# Nanobody variants against the exodeoxyribonuclease 7 small subunit

The target was the exodeoxyribonuclease 7 small subunit from a Gammaproteobacteria bacterium.

Target sequence: MTSKKSVDLEKTLSDLEQIVEDLEDGQLSLEDAMKRFEEGVKLTRICQKTLKEAEQKVEILMKNSDDTVPFGTDEESEK

Starting nanobody (numbered sequentially, not by an antibody scheme): QVQLVESGGGLVQAGGSLRLSCAASGITSSILAMGWYRQAPGKERELVAGIYVFGGSTYYADSVKGRFTISRDNAKNTVYLQMNSLKPEDTAVYYCAAAVLGYEIRRYWGQGTQVTVSS

Backbone model:
Amino acid sequence: MTSKKSVDLEKTLSDLEQIVEDLEDGQLSLEDAMKRFEEGVKLTRICQKTLKEAEQKVEILMKNSDDTVPFGTDEESEK
Amino acid sequence: QVQLVESGGGLVQAGGSLRLSCAASGITSSILAMGWYRQAPGKERELVAGIYVFGGSTYYADSVKGRFTISRDNAKNTVYLQMNSLKPEDTAVYYCAAAVLGYEIRRYWGQGTQVTVSS
């Protein structure tokens, strides 16, 4: 089962990769390129936040004897 | 299924060096970190070194700082532990571990490789 809690990191990275490819392709109008860039910045910030949270949980995991730690929150139904 | 395979262990004289390798396979989601633990006879398993995949930050236990270096090959999901200036107290079974992001964050273990440092 793939991750489905709070933020789907793999999907977000895939979307970001697509945005970068679209911008590098050079086929977008200026207006469309600016919109894709703004989308890319937003997704980058989401990825940074998600990764920081995940690394904090990894630090807990590394110090404990348990081999799992929860990730995400019960309050979010993203997907 | 996630598998971690260690290699590079063996017998070495004090002051010598060894390089451990760990290759991860069967990964269907993101690896967040990889690392090495060790367990000497009669002792609890302890974290020796870790590396975060994103950003590349590293961790070292105080007992190995300056002597051990962890690194990762981005292309192959492989982590290395360069162990220099080895001491008899470094003798242990060394286990590779990986923290993988799935439904939860889960740590997977390798089978271990023996490192023996003779005086």

All structures and binding effects described here were predicted by computation, and none was measured.

## L101→Y / E104→S

In the binder's CDR3, L101 lay against target L9 and F71, and E104 against target T68. Predicted affinity was essentially unchanged, so the starting design remained the incumbent. Y101 added contact with target T50 and A54 and a hydrogen bond to the V7 backbone. S104 only grazed the target, and binder I105 lost its packing against V69, so gains and losses may have cancelled.

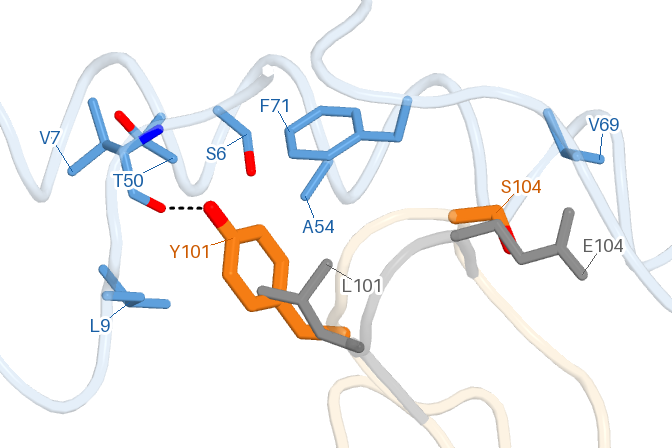
L101→Y / E104→S near target V7, L9, T50, A54 and F71, with old side chains gray, new ones orange and target residues blue. The close-ups each come from a single predicted structure, whose polar contacts are dashed; the description keeps to bonds found in a majority of the models.

## S30→R / Y52→N / L101→Y / I105→V

The backbone of S30 (CDR1) hydrogen-bonded to target E10, Y52 (CDR2) touched target E55 and V58, and L101 touched L9 and F71. I105 (CDR3) sat among target A54, K57, V58, V69 and F71. The combination was computed to be unfavorable and was dropped. No reliable binding mode emerged. Shortening both Y52 and I105 may have left target V58 poorly covered, though no mutation was isolated.

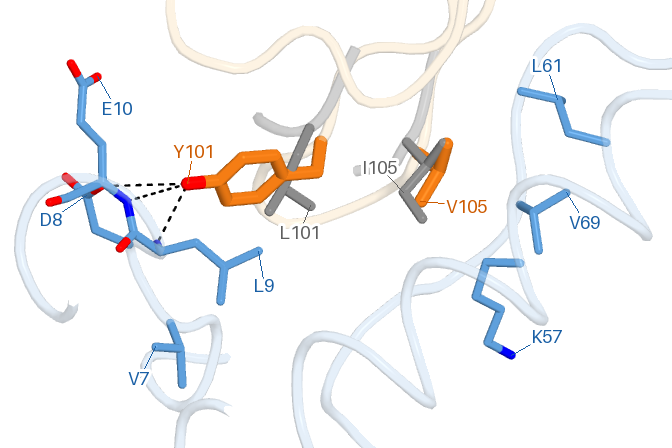
I105→V and L101→Y near target L9, K57, L61 and V69.

## S29→N

S29, in CDR1, only brushed target E10. The mutation was computed to be neutral and was not kept. N29 found no lasting partner, consistent with a peripheral position, and the new contacts of binder F54 with target L9 and L13 brought no evident benefit.

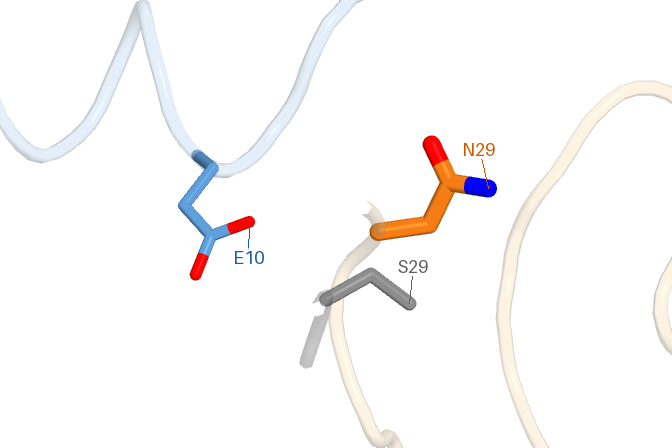
S29→N beside target E10.

## S29→E / L32→F / Y52→W / F54→Y

Besides S29 near target E10, this variant changed L32 (CDR1), which touched target A54 and V58, Y52, which touched E55 and V58, and F54 (CDR2), which touched L51. Predicted affinity decreased sharply, and the incumbent stood. The complex could not be modelled with confidence. Larger rings at 32 and 52 might have crowded the target helix, or E29 might have repelled target E10.

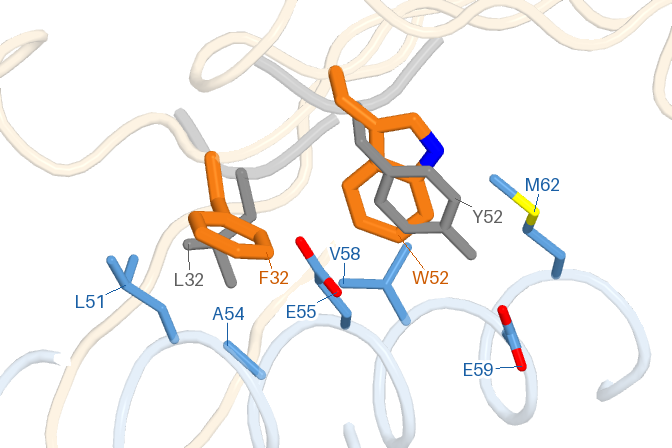
Y52→W and L32→F near target A54, E55, V58 and M62.

## R107→H

R107, in CDR3, hydrogen-bonded to the backbone of target L61, N64, S65 and D66. It also paired with the backbone of target D67 and formed a salt bridge to its side chain. Histidine was computed to be strongly unfavorable and was rejected. The variant had no dependable pose. Shorter and mostly uncharged, histidine probably could not replace a guanidinium group able to serve several acceptors at once.

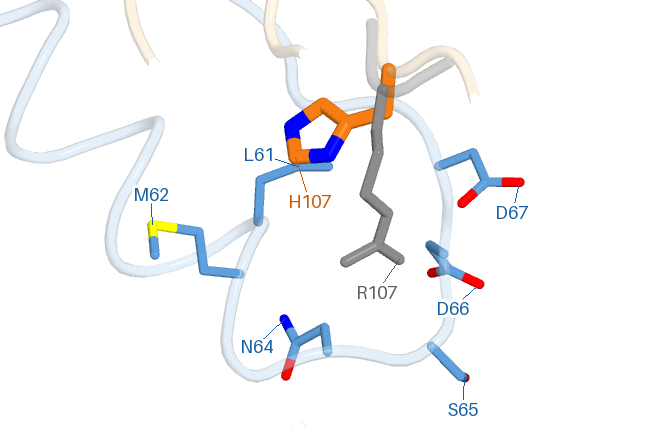
R107→H, laid onto the earlier design's pose, near target L61, N64, S65, D66 and D67.

## L101→F

L101 rested on the hydrophobic target residues L9 and F71. With phenylalanine, predicted affinity held steady, and the incumbent kept its leucine. F101 retained both partners and reached target A54, suggesting a patch that had room for a ring but did not need one.

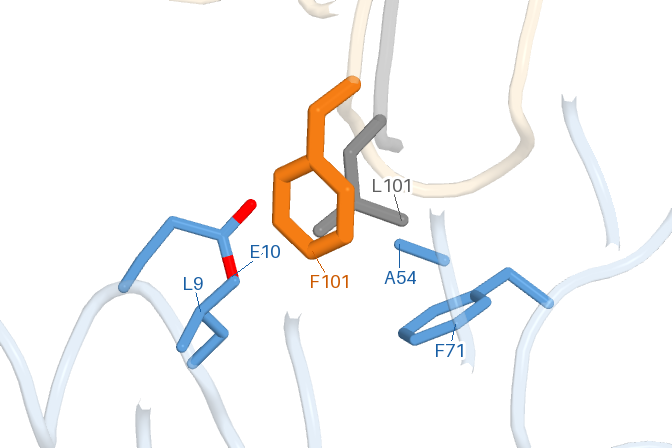
L101→F near target L9, A54 and F71.

## S30→H / I105→Q

S30 met target E10 through its backbone. I105 nestled among target A54, K57, V58, V69 and F71, with a backbone hydrogen bond to V69. A large decrease in predicted affinity followed, and the pair was discarded. No trustworthy pose was obtained. Placing a polar amide in the largely nonpolar site of I105 was a plausible cause, but H30 may have contributed.

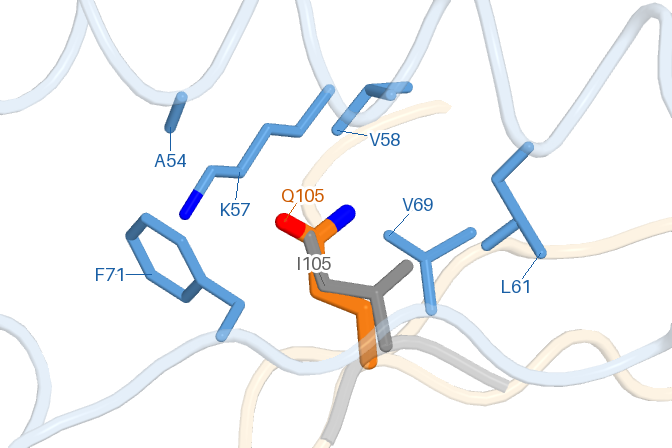
I105→Q among target A54, K57, V58, L61, V69 and F71.

## L101→I / G102→P

L101 contacted target L9 and F71, while its CDR3 neighbor G102 scarcely reached target S3. Predicted affinity decreased, leaving the incumbent in place. The binding mode was uncertain, so contacts offered no explanation. A beta-branched residue followed by proline restricts the backbone and may have distorted the loop.

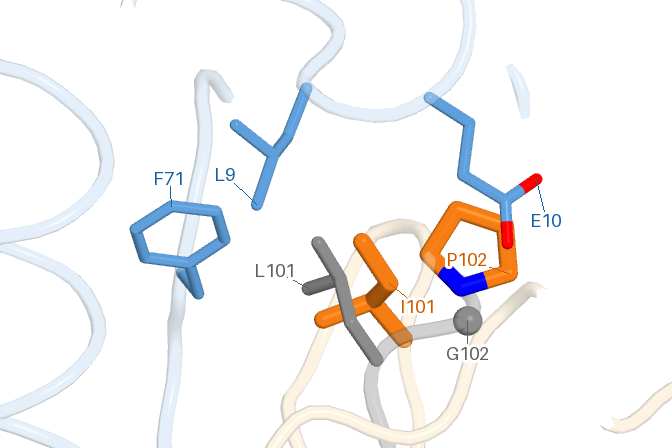
L101→I / G102→P near target L9, E10 and F71.

## Y52→N / T58→P / G102→L / I105→V

Y52 and I105 both touched target V58, with I105 also meeting A54, K57, V69 and F71. Binder T58 (CDR2) had no persistent contact, and G102 skimmed target S3. This set was computed to be unfavorable and was not adopted. Its pose was unresolved. It shared Y52→N and I105→V with an earlier unfavorable variant, although the new proline or the loss of glycine could also have disturbed the binder's shape.

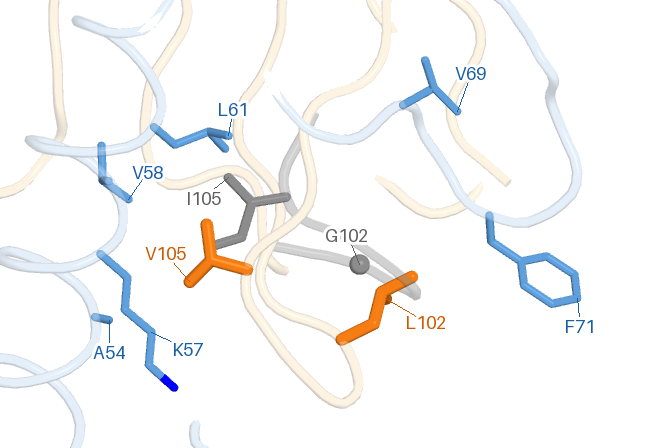
I105→V and G102→L near target A54, K57, V58, V69 and F71.

## E104→P

E104 lay against T68, on a short target strand beside CDR3. Predicted affinity increased, and this variant became the incumbent. P104 still touched only T68. Elsewhere, binder Y37 gained packing with target M62 and Y103 with F71, Y52 shifted from target E55 to E59, and I105 lost K57. Removing a negative charge near an acidic target segment may have helped, but serine had shown no gain alongside Y101, so the cause remained unclear.

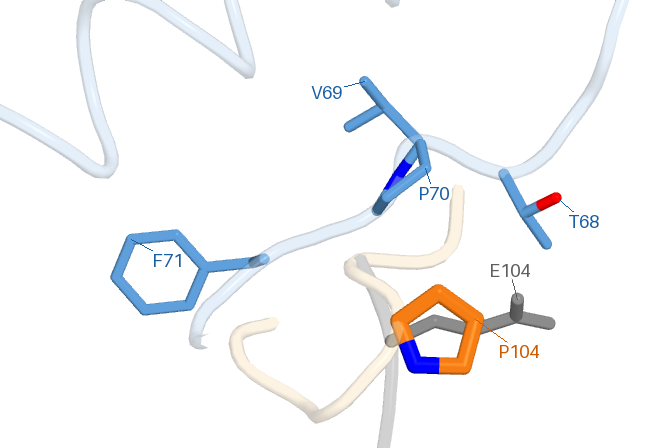
E104→P beside target T68, V69, P70 and F71.

## R106→Y

R106, in CDR3, leaned on target T68. Tyrosine was computed to be neither favorable nor unfavorable and was not retained. Y106 made the same contact amid small shifts elsewhere, which suggested that the positive charge mattered little here.

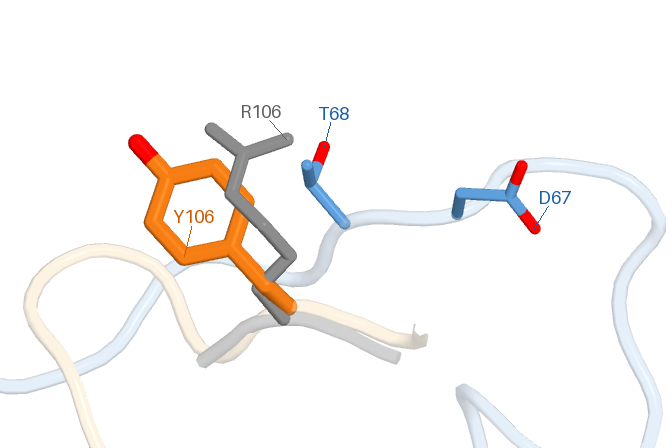
R106→Y near target D67 and T68.

## Y52→M

In the incumbent, Y52 covered target V58 and E59. Methionine made no appreciable difference to predicted affinity, so tyrosine stayed. M52 reached both residues, although binder Y37 and Y59 lost packing with target M62 and K63, respectively. A long, flexible nonpolar chain apparently could stand in for the ring.

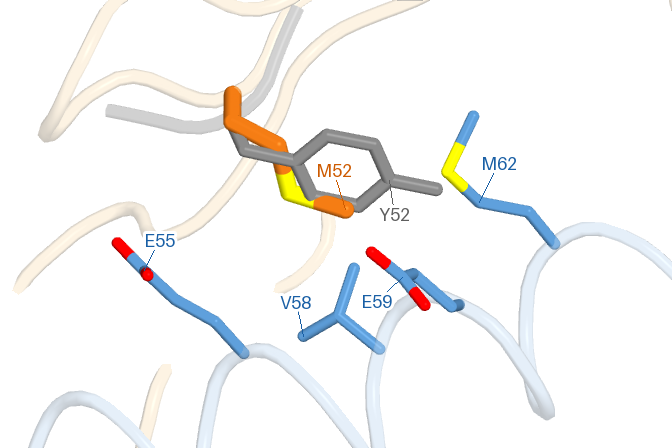
Y52→M near target E55, V58, E59 and M62.

## S30→K / F54→Y

S30 now had only marginal contact with target E10. F54 touched target L51, and its backbone hydrogen-bonded to E55. The pair was computed to be favorable and was carried forward in a new incumbent.

K30 stretched along target E10, L13 and S14, hydrogen-bonding to S14 and forming a salt bridge with E17. Y54 kept L51, added L13 and hydrogen-bonded to E17. Both side chains combined a nonpolar body with a donor at the tip, which likely suited this partly hydrophobic, partly acidic helix face. Their separate contributions were unknown.

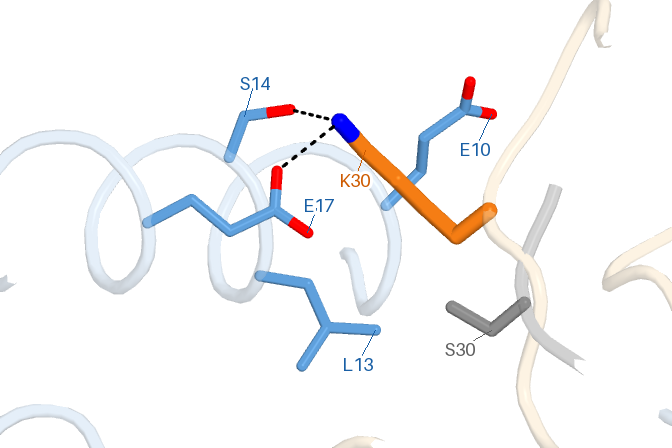
S30→K beside target E10, L13, S14 and E17.

## Y52→N / Y54→L / Y103→E / R106→E

Y52 touched target E55 and V58, and Y54 touched L13 and L51 while hydrogen-bonding to E17. In CDR3, Y103 lay on target F71 and G72, and R106 on T68. Predicted affinity decreased, and none of the mutations was kept.

N52 nearly lost contact, and L54 retained only target L51. E103 gained hydrogen bonds to the target K5 backbone and to S6, and E106 still met T68. The losses in CDR2, perhaps with the added negative charge, seemed to outweigh the new bonds.

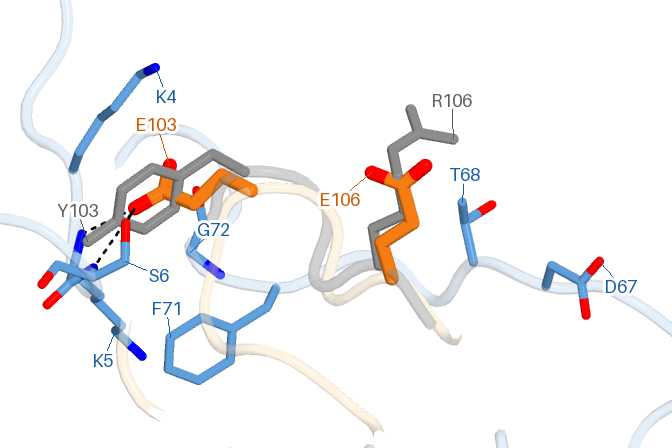
Y103→E and R106→E near target K4, K5, S6, T68 and F71.

## Y52→I

Y52 spanned target E55 and V58. Isoleucine was computed to be unfavorable, and the incumbent was unchanged. I52 kept only E55, while binder K30 lost target S14 and Y54 lost L13. Since methionine had been tolerated, hydrophobicity alone appeared insufficient: the shorter, branched side chain probably could not reach V58.

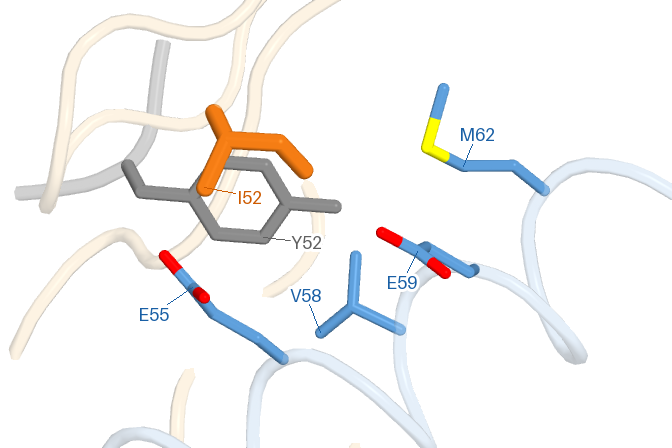
Y52→I near target E55, V58, E59 and M62.

## P104→F

P104 contacted target T68. Predicted affinity stayed about level with phenylalanine, and proline remained in the incumbent. F104 extended over target T68, V69 and P70, while binder Y103 traded packing against F71 for a backbone hydrogen bond to it. Proline's rigidity therefore did not seem essential.

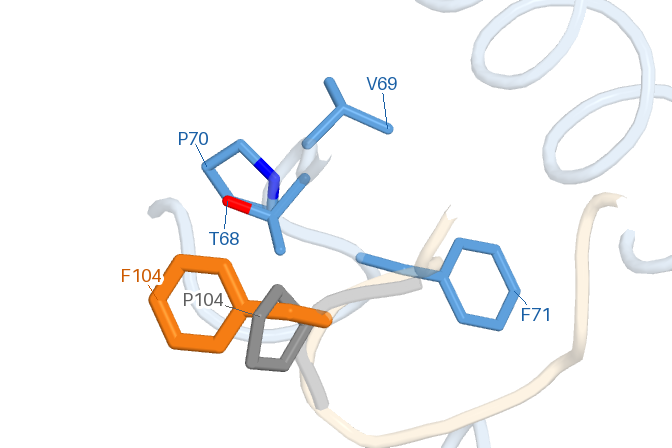
P104→F along target T68, V69, P70 and F71.

## G50→S / A99→F / Y103→G / P104→F

G50 (CDR2) hardly reached target M62, and A99 (CDR3) touched V58. Y103 rested on target F71 and G72, and P104 on T68. Together the mutations increased predicted affinity, and all entered the incumbent.

S50 met target M62, and F99 covered V58, L61 and M62, while binder I105 gave up packing with V58 and V69. The backbone of G103 hydrogen-bonded to target S6 and F71, and F104 lay along T68 to P70. Fuller burial of the hydrophobic helix face was a plausible reason. F104 alone had been neutral, so the gain probably required at least one of the other mutations.

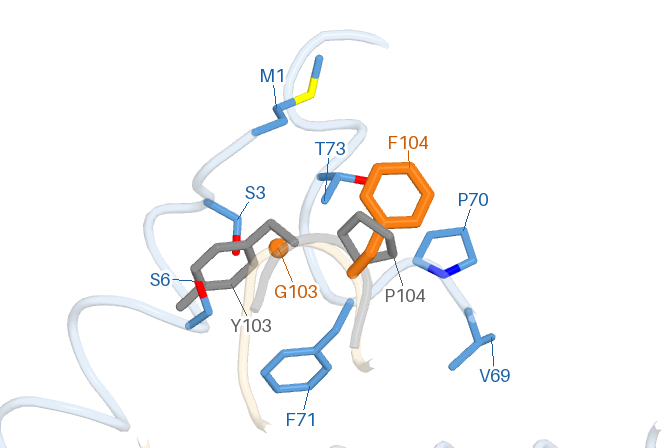
Y103→G and P104→F near target S6, V69, P70 and F71.

## A33→F

A33, in CDR1, made only glancing contact with target V58 and M62. Phenylalanine was computed to be highly unfavorable and was set aside. F33 did pack against target E55, V58 and M62, but binder K30 lost its packing with E10 and L13 and its hydrogen bond to S14. With Y52 and F99 already nearby, another ring probably overfilled the site and displaced CDR1.

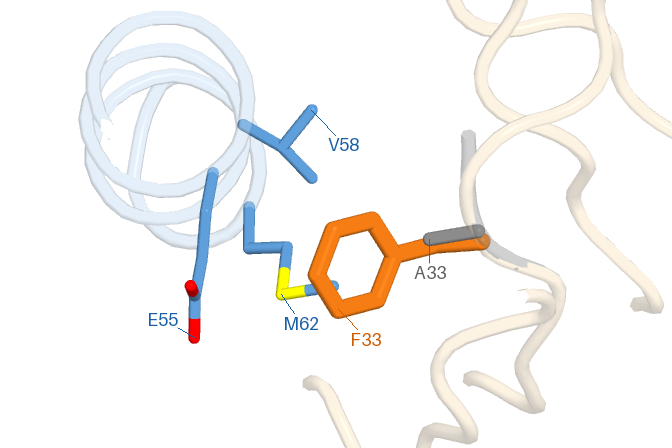
A33→F near target E55, V58 and M62.

## R107→H

In this incumbent, R107 hydrogen-bonded to the backbone of target L61, N64, D66 and D67 and held the salt bridge with D67. Predicted affinity again decreased steeply, so arginine was retained. H107 kept the backbone bonds to D66 and D67 but lost those to L61 and N64, along with the salt bridge. Binder W109 also lost its hydrogen bond to D67. Arginine's reach and charge both appeared important.

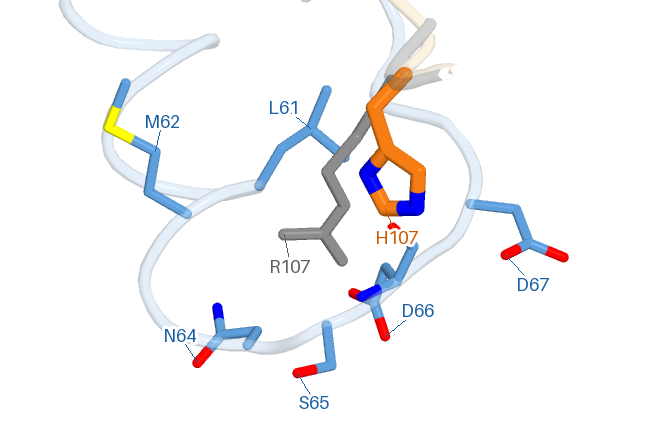
R107→H near target L61, N64, D66 and D67.

## The best design and what the target wants

The best design differed from the start by S30→K / G50→S / F54→Y / A99→F / Y103→G / E104→F. Its interface was modelled with confidence, and its predicted affinity was far higher.

Best design: QVQLVESGGGLVQAGGSLRLSCAASGITSKILAMGWYRQAPGKERELVASIYVYGGSTYYADSVKGRFTISRDNAKNTVYLQMNSLKPEDTAVYYCAAFVLGGFIRRYWGQGTQVTVSS

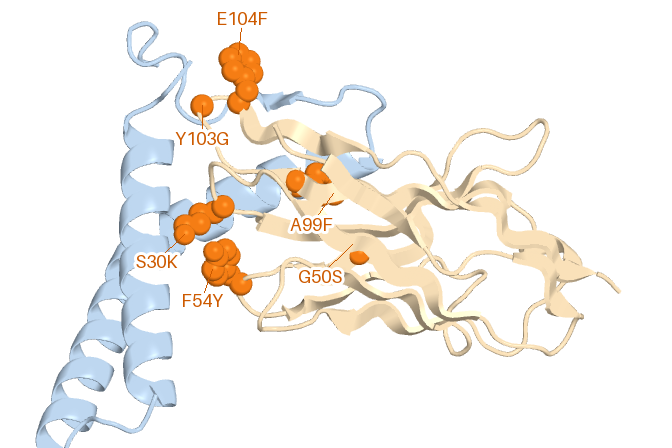
The whole final complex, with the target pale blue, the binder pale orange and side chains that differ from the start as orange spheres.

The predictions most clearly favored arginine at binder position 107, tying down the target backbone from L61 to D67 and pairing with the D67 carboxylate. On the helix face at target A54, V58, L61 and M62, they favored nonpolar cover from binder L32, F99 and I105, with tyrosine or methionine at 52. Framework Y37 and L47 also met target M62, and W109 bonded to D67. At target L13, S14 and E17, the favored pair was binder K30 and Y54, offering packing and hydrogen-bond donors.

Along the target strand, binder G103 and I105 supplied backbone bonds to F71 and V69, and proline or phenylalanine suited position 104. Position 101 accepted leucine or phenylalanine against target L9 and F71, while 29 and 106 tolerated the single mutations tried.

The predictions argued against histidine at 107, a bulky ring at 33 and isoleucine at 52. Asparagine at 52, valine or glutamine at 105 and replacement of G102 also looked risky, though they were tested only in combinations. Extra contacts alone did not reliably raise predicted affinity, especially when they came at the expense of existing ones.